Interviewer: The target is an endonuclease/exonuclease/phosphatase, possibly a single domain of it.

Target sequence: MKTEKWYWIYIFLILGNLSYSQNLKLMSYNIRLDVASDGQNAWPVRKDFFASQIQFYEPDIMGVQEAMPNQVLDLEQMLPQYNQVGIGREGKGKGESSNIFYKNENLEVVETNTFWLSDTPDSISKGWDAACHRVCTYALFREIDSNTLFWVFNTHLDHVGIEARVKAIALILSKIDQLNTANYPVVLMGDFNLEPEDKSIIDLKKKMNDARELSVKSAFGPIGTFNNFEFDKPVTKRIDYIFISKNAKLEVKKYAVLTDSKNLRYPSDHFPVYVEIK

Starting minibinder: EEYDPMEVANELLAKAQKLKALGATPKFINRALFDAGQKYGYEDDQLYEQSNDLVAVVYGDDDYSYDDYWITRDEQDAVDPEALRALVEQAE

Co-folded model of the target and the binder:
Amino acid sequence: MKTEKWYWIYIFLILGNLSYSQNLKLMSYNIRLDVASDGQNAWPVRKDFFASQIQFYEPDIMGVQEAMPNQVLDLEQMLPQYNQVGIGREGKGKGESSNIFYKNENLEVVETNTFWLSDTPDSISKGWDAACHRVCTYALFREIDSNTLFWVFNTHLDHVGIEARVKAIALILSKIDQLNTANYPVVLMGDFNLEPEDKSIIDLKKKMNDARELSVKSAFGPIGTFNNFEFDKPVTKRIDYIFISKNAKLEVKKYAVLTDSKNLRYPSDHFPVYVEIK
Amino acid sequence: EEYDPMEVANELLAKAQKLKALGATPKFINRALFDAGQKYGYEDDQLYEQSNDLVAVVYGDDDYSYDDYWITRDEQDAVDPEALRALVEQAE
């Protein structure tokens, strides 16, 4: 009787402590909103190739930027293995969103919200010297097989407002500190509209690790992430990032900027940033 | 009715070029394109972005830059609607 009870406890503990691999594939992707001014690069022309690229790489988490409501619906239809969280920056199902897409078979959302990058984050509002409304969408994910938890924050900082970009980063870091009382790993991704030499990025790297710098294997692809639909020009402007909290005991196995093309055209005016974590 | 993005872009660009020839400022052209785009069923975010994009094309030289003529939503909203209406009618 006592021996069988202790065997059951040991078997349960041994099975519960079996090594598992947290192989997470992360992607940040500014998908360029659906505008007629893009002409032959407009969303209706490129959306099928975009979706096929995602189907090929199969990220577990994809933070997108510049998604209009029709683009979110298109992606939900074309990528049925994904669910998403996020709301448009104009509210009530309107405006660009910074959605987090995730594989529904592997991950579940425990908590999610979207806040405005402003002095009034809980209300639809424009922050400081920004040209337009800006948001950050976050979620606390549970990995179903391992029952482990981690945060993802996805954002798109303003391209005009210098003060807005500085204060937005400070607000996001403050929100992370406020929410992450359990000290889970945190992933912060998106389009920062700031290059690596900018003081705001240098200061951010004091708080969170740039996945490009953590990667065990050498970074693959160009340094730049903004291609502007210009297939015939070098891509040197790096403004898209994936950051990982310093408390994370995660190995960044690979980092890439993916430059896939079809018929001399890109799926977006940004390249996706792709990271594998083990 | 759904429109071909290329037809929409060409129509709006042609309107912008006519307004420029009439002496309209970049801000006036920007707002005129925003208003003209509404008939295609675009949301304000789409209209805002494509209006700024098309103004950059109209005023861009060899050194094309989005930042040179990009205006904020507040600046776009502040354009005088009566002056704009009169100028748009001349371009039609």

Designer: All structures and outcomes here are computed predictions, untested by experiment.

Interviewer: What happens with binder replacements Glu49 to Tyr, Gln50 to Leu and Thr72 to Asp?

Designer: They are predicted to weaken binding. In helix 3, position 49 loses its salt bridge to target Arg32, and position 50 its hydrogen bond to the target's Ala36 backbone. Loop residue 72 leaves target Ala131. Any of these could matter. The starting design remains the template, the best so far.

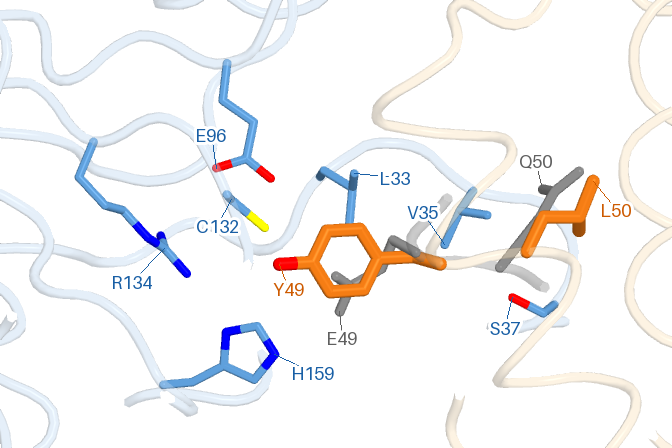
Glu49 to Tyr and Gln50 to Leu near target Leu33, Val35 and Ser37, with old side chains gray, new ones orange and target residues blue. Throughout, dashed lines are the polar contacts of just the one model drawn; only those that persist from model to model count as bonds in the text.

Interviewer: And Tyr42 to Lys in the binder?

Designer: By the model, that design is far less likely to bind. This loop tyrosine rests against target Ala36, while lysine instead forms a salt bridge with target Asp34. An ion pair apparently cannot make up for the ring's packing.

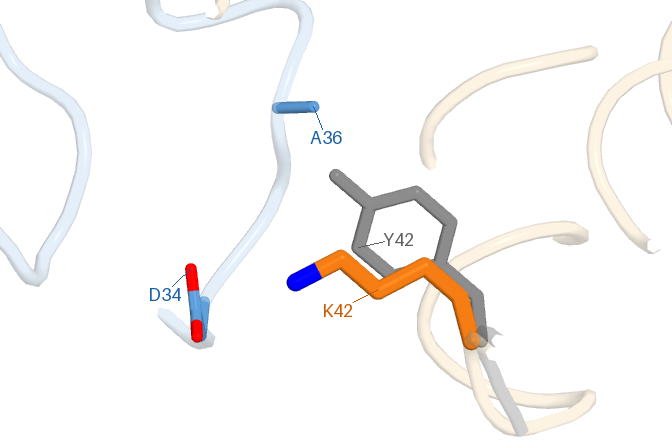
Tyr42 to Lys, with target Asp34 and Ala36.

Interviewer: What about Arg73 to Trp, in binder helix 4?

Designer: It is predicted to destabilize the complex greatly. Arginine sits near the like-charged target Arg89, but shares a backbone hydrogen bond with target Ala131. Tryptophan loses that bond and lies against target Cys132. Its bulk may shift the backbone, outweighing any relief from repulsion.

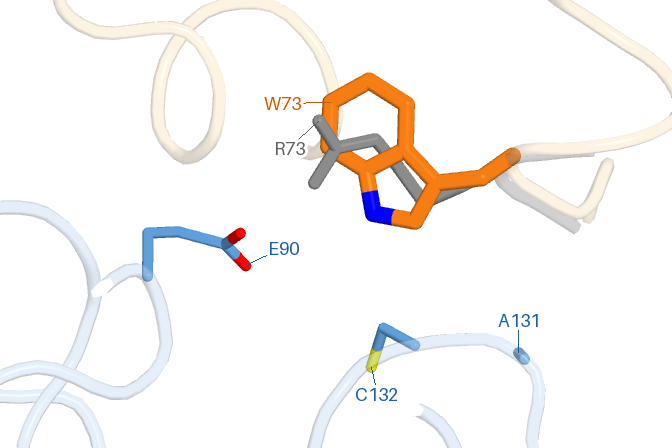
Arg73 to Trp, with target Glu90, Ala131 and Cys132.

Interviewer: How do binder Ala9 to Ser, Tyr42 to Phe and Leu54 to Met fare together?

Designer: They are predicted to strengthen binding, and this design becomes the template. Their own contacts hardly change: Ser9 still grazes target Ala36 and Ser37, Phe42 meets Ala36, and Met54 meets Ser37. Elsewhere, binder Tyr3 gains packing and a hydrogen bond to target Asp34, while binder Trp70 loses its hydrogen bond to target His159. No single replacement can take the credit.

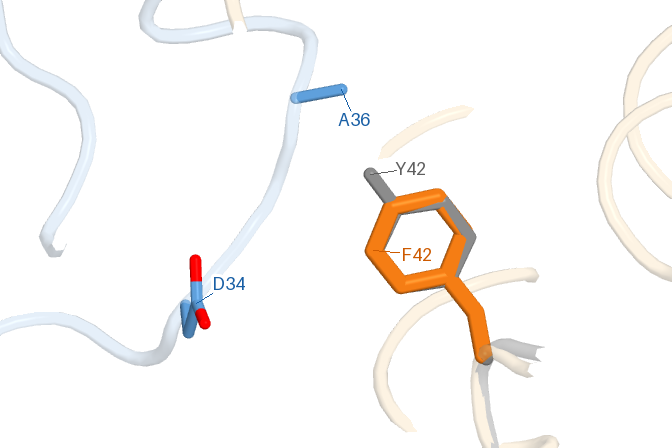
Tyr42 to Phe, with target Asp34 and Ala36.

Interviewer: Then what does binder Tyr3 to Trp do?

Designer: The design is less likely to bind, by the model. In this loop, tyrosine hydrogen bonds to target Asp34 and nestles against Ala36 and Pro44. Tryptophan finds no lasting contact, suggesting that the site suits tyrosine's smaller ring and hydroxyl.

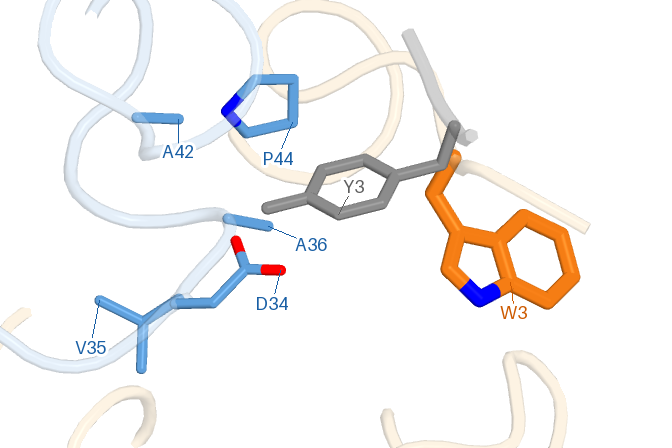
Tyr3 to Trp, with target Asp34, Ala36 and Pro44.

Interviewer: And Gln46 to Asp, in binder helix 3?

Designer: That is predicted to weaken binding sharply. Glutamine hydrogen bonds to the target's Asp34 backbone and leans on its Met68. With aspartate, the binder cannot be placed reliably, so the new contacts are unknown. A shorter, negative side chain plausibly fails to reach and is repelled by Asp34.

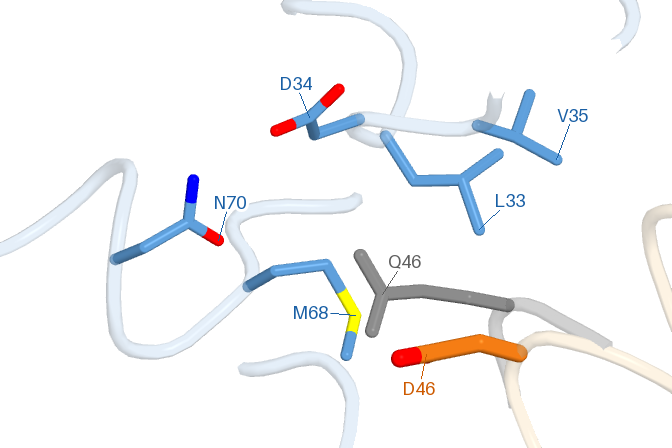
Gln46 to Asp, with target Asp34 and Met68.

Interviewer: What comes of Ser9 to Val, in binder helix 1?

Designer: Valine is predicted to destabilize the complex. It presses on target Ser37, which serine only brushes, but binder Pro5 loses contact with target Pro44. Branching close to the backbone suits helices poorly and may nudge this one.

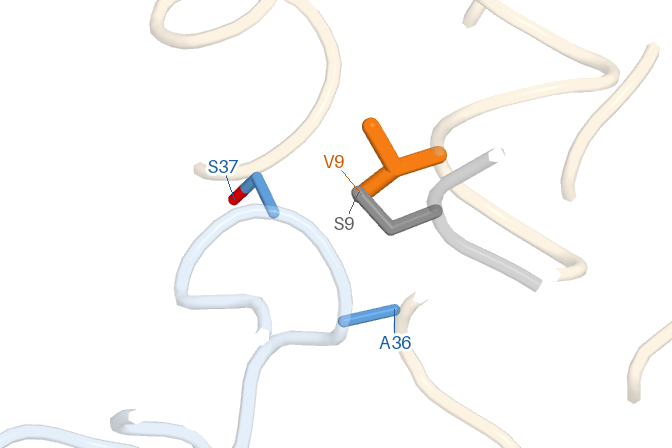
Ser9 to Val, with target Ala36 and Ser37.

Interviewer: Suppose the binder takes Lys15 to Tyr, Phe42 to Tyr and Met54 to Leu.

Designer: By the model, it is less likely to bind. Position 15 stays off the interface, position 54 still meets target Ser37, and Tyr42 only skims target Ala36. That looser fit might contribute, but the three effects cannot be separated. The template keeps Phe42 and Met54.

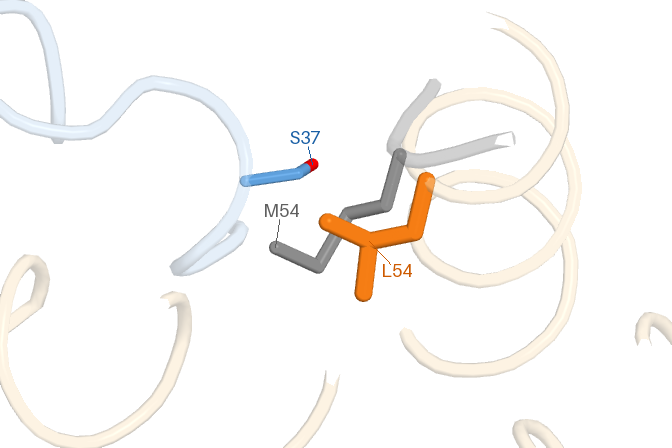
Met54 to Leu, with target Ser37.

Interviewer: What about Asp45 to Glu, Glu49 to His and Asp53 to Ile, all in binder helix 3?

Designer: The combination is predicted to weaken binding. Glu45 preserves the salt bridge to target Arg89, though it leaves target Met68. Positions 49 and 53 both lose their salt bridges to target Arg32, and Ile53 cannot keep the hydrogen bond to target Ser37. Leaving Arg32 without these partners is a likely cost.

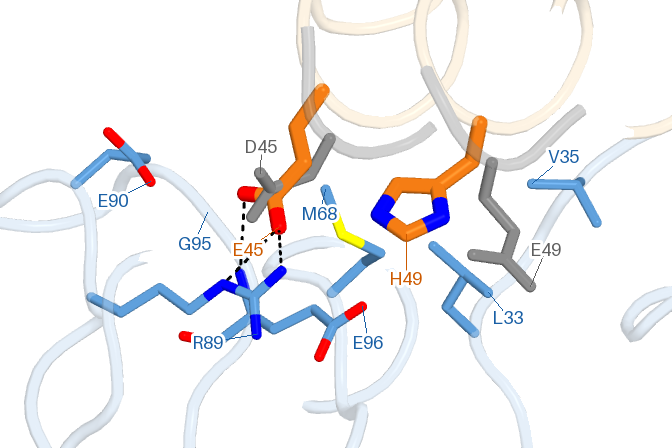
Asp45 to Glu and Glu49 to His, with target Leu33, Met68, Arg89 and Glu96.

Interviewer: And binder Ser9 to Tyr?

Designer: Tyrosine is predicted to stabilize the complex, so this design is now the template. Where serine hardly reaches the target, the ring lies against its Ser37 and Gly39. Valine also meets Ser37, so the benefit probably comes from extending to Gly39, whose exposed backbone can accommodate a flat ring.

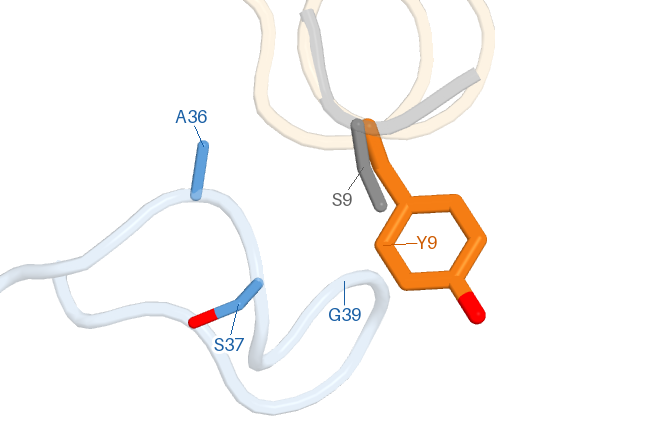
Ser9 to Tyr, with target Ala36, Ser37 and Gly39.

Interviewer: How does binder Phe42 to Gly turn out?

Designer: It is much less likely to bind, by the model. Removing the ring ends its contact with target Ala36. Binder Gln50 also loses packing there, and binder Pro5 leaves target Pro44. As with lysine, the result suggests that a ring here supports the surrounding interface.

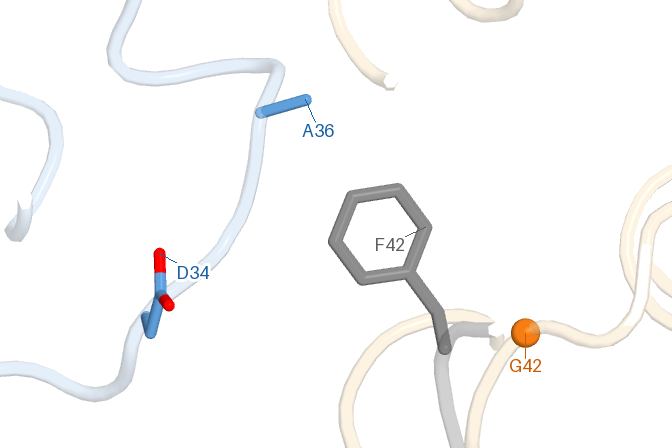
Phe42 to Gly, with target Asp34 and Ala36.

Interviewer: What follows from binder Glu2 to Tyr, Pro5 to Ser and Glu43 to Asp?

Designer: Together they are predicted to destabilize the complex. Tyr2 gives up a salt bridge with target Lys47, while gaining packing and hydrogen bonds to target Asn70 and Asp74. Ser5 trades target Ala42 and Pro44 for a hydrogen bond to the Gly39 backbone. The shorter Asp43 no longer reaches target Pro69 or Lys94. The new contacts seem not to repay the losses.

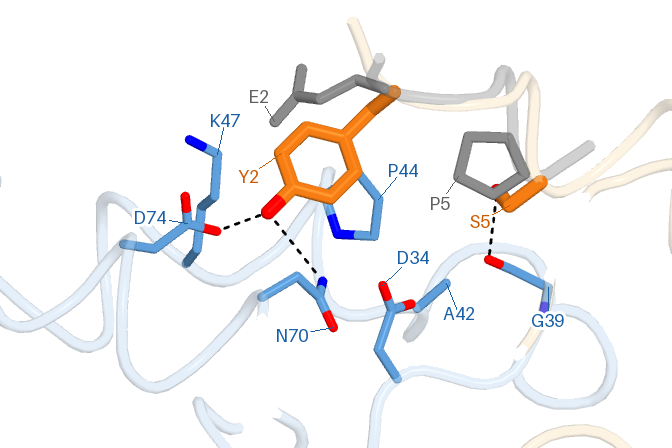
Glu2 to Tyr and Pro5 to Ser, with target Gly39, Pro44, Lys47, Asn70 and Asp74.

Interviewer: And binder Asp45 to Tyr, Glu49 to Gln and Gln50 to Met?

Designer: These are predicted to weaken binding severely. Some packing remains on target Leu33 and Val35, but the salt bridges to target Arg89 and Arg32 vanish, as do hydrogen bonds to its Glu96 and Ala36 backbones. Packing alone appears a poor substitute for this polar network.

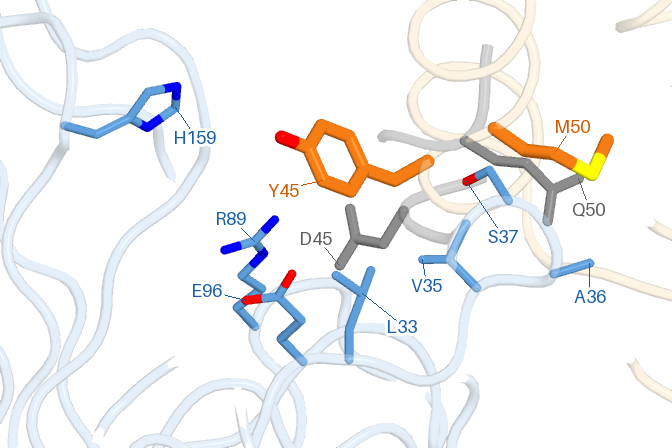
Asp45 to Tyr and Gln50 to Met, with target Leu33, Val35, Ala36, Arg89 and Glu96.

Interviewer: What does Glu43 to Gln do in the binder's loop?

Designer: Predicted binding is essentially unchanged, and the template keeps glutamate. Glutamine retains the contacts with target Met68, Pro69 and the Gly95 backbone, loses Lys94, and adds a hydrogen bond to the Gly93 backbone. The charge seems dispensable here.

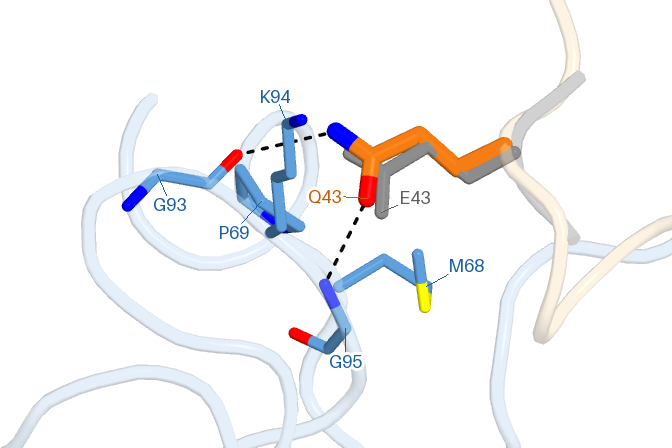
Glu43 to Gln, with target Met68, Pro69, Gly93, Lys94 and Gly95.

Interviewer: What about binder Asp45 to Asn, Gln46 to His and Glu49 to Asp?

Designer: By the model, this design is far less likely to bind, and it has no dependable position on the target. The replacements remove the charge facing target Arg89, alter the partner of target Asp34, and shorten an acid that reaches target Arg32. Which matters most is unresolved.

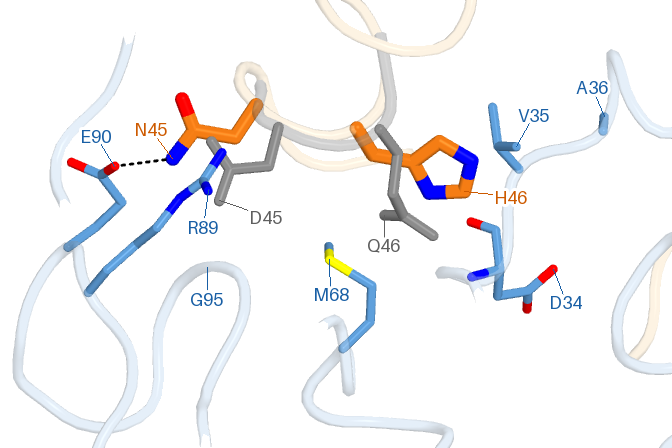
Asp45 to Asn and Gln46 to His, with target Asp34, Met68 and Arg89.

Interviewer: Which design is best overall?

Designer: The template carrying Ala9 to Tyr, Tyr42 to Phe and Leu54 to Met. It has a confidently modelled interface and is predicted to bind more strongly than the starting design.

Its sequence: EEYDPMEVYNELLAKAQKLKALGATPKFINRALFDAGQKYGFEDDQLYEQSNDMVAVVYGDDDYSYDDYWITRDEQDAVDPEALRALVEQAE

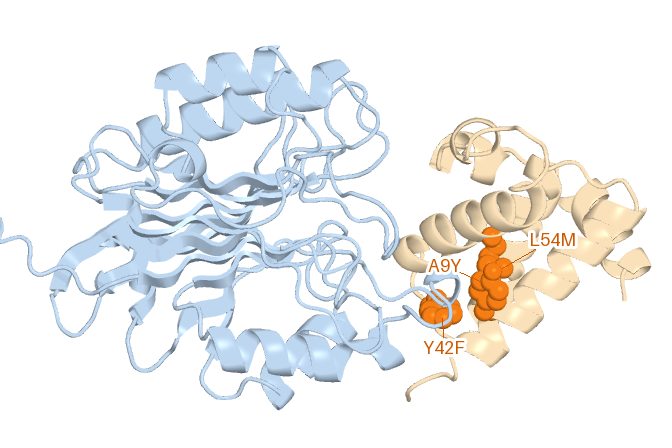
The whole final complex, with the target pale blue, the binder pale orange and side chains that differ from the start as orange spheres.

Interviewer: What does this target want from a binder?

Designer: The predictions favor aromatic rings along the target's stretch from Asp34 to Pro44: binder Tyr3 at Asp34, Tyr9 across Ser37 and Gly39, and Phe42 on Ala36.

They also favor a polar face on binder helix 3. Gln46 hydrogen bonds to the target's Asp34 backbone and Gln50 to its Ala36 backbone, while Asp45 pairs with target Arg89, and Glu49 and Asp53 with target Arg32. Of these, only Gln46 is changed alone, so the evidence for the others is collective. Binder position 43 accepts either glutamate or glutamine.

In the binder, the predictions argue against lysine or glycine at 42, aspartate at 46, valine at 9, tryptophan at 3 or 73, and trading helix 3's salt bridges and hydrogen bonds for packing alone.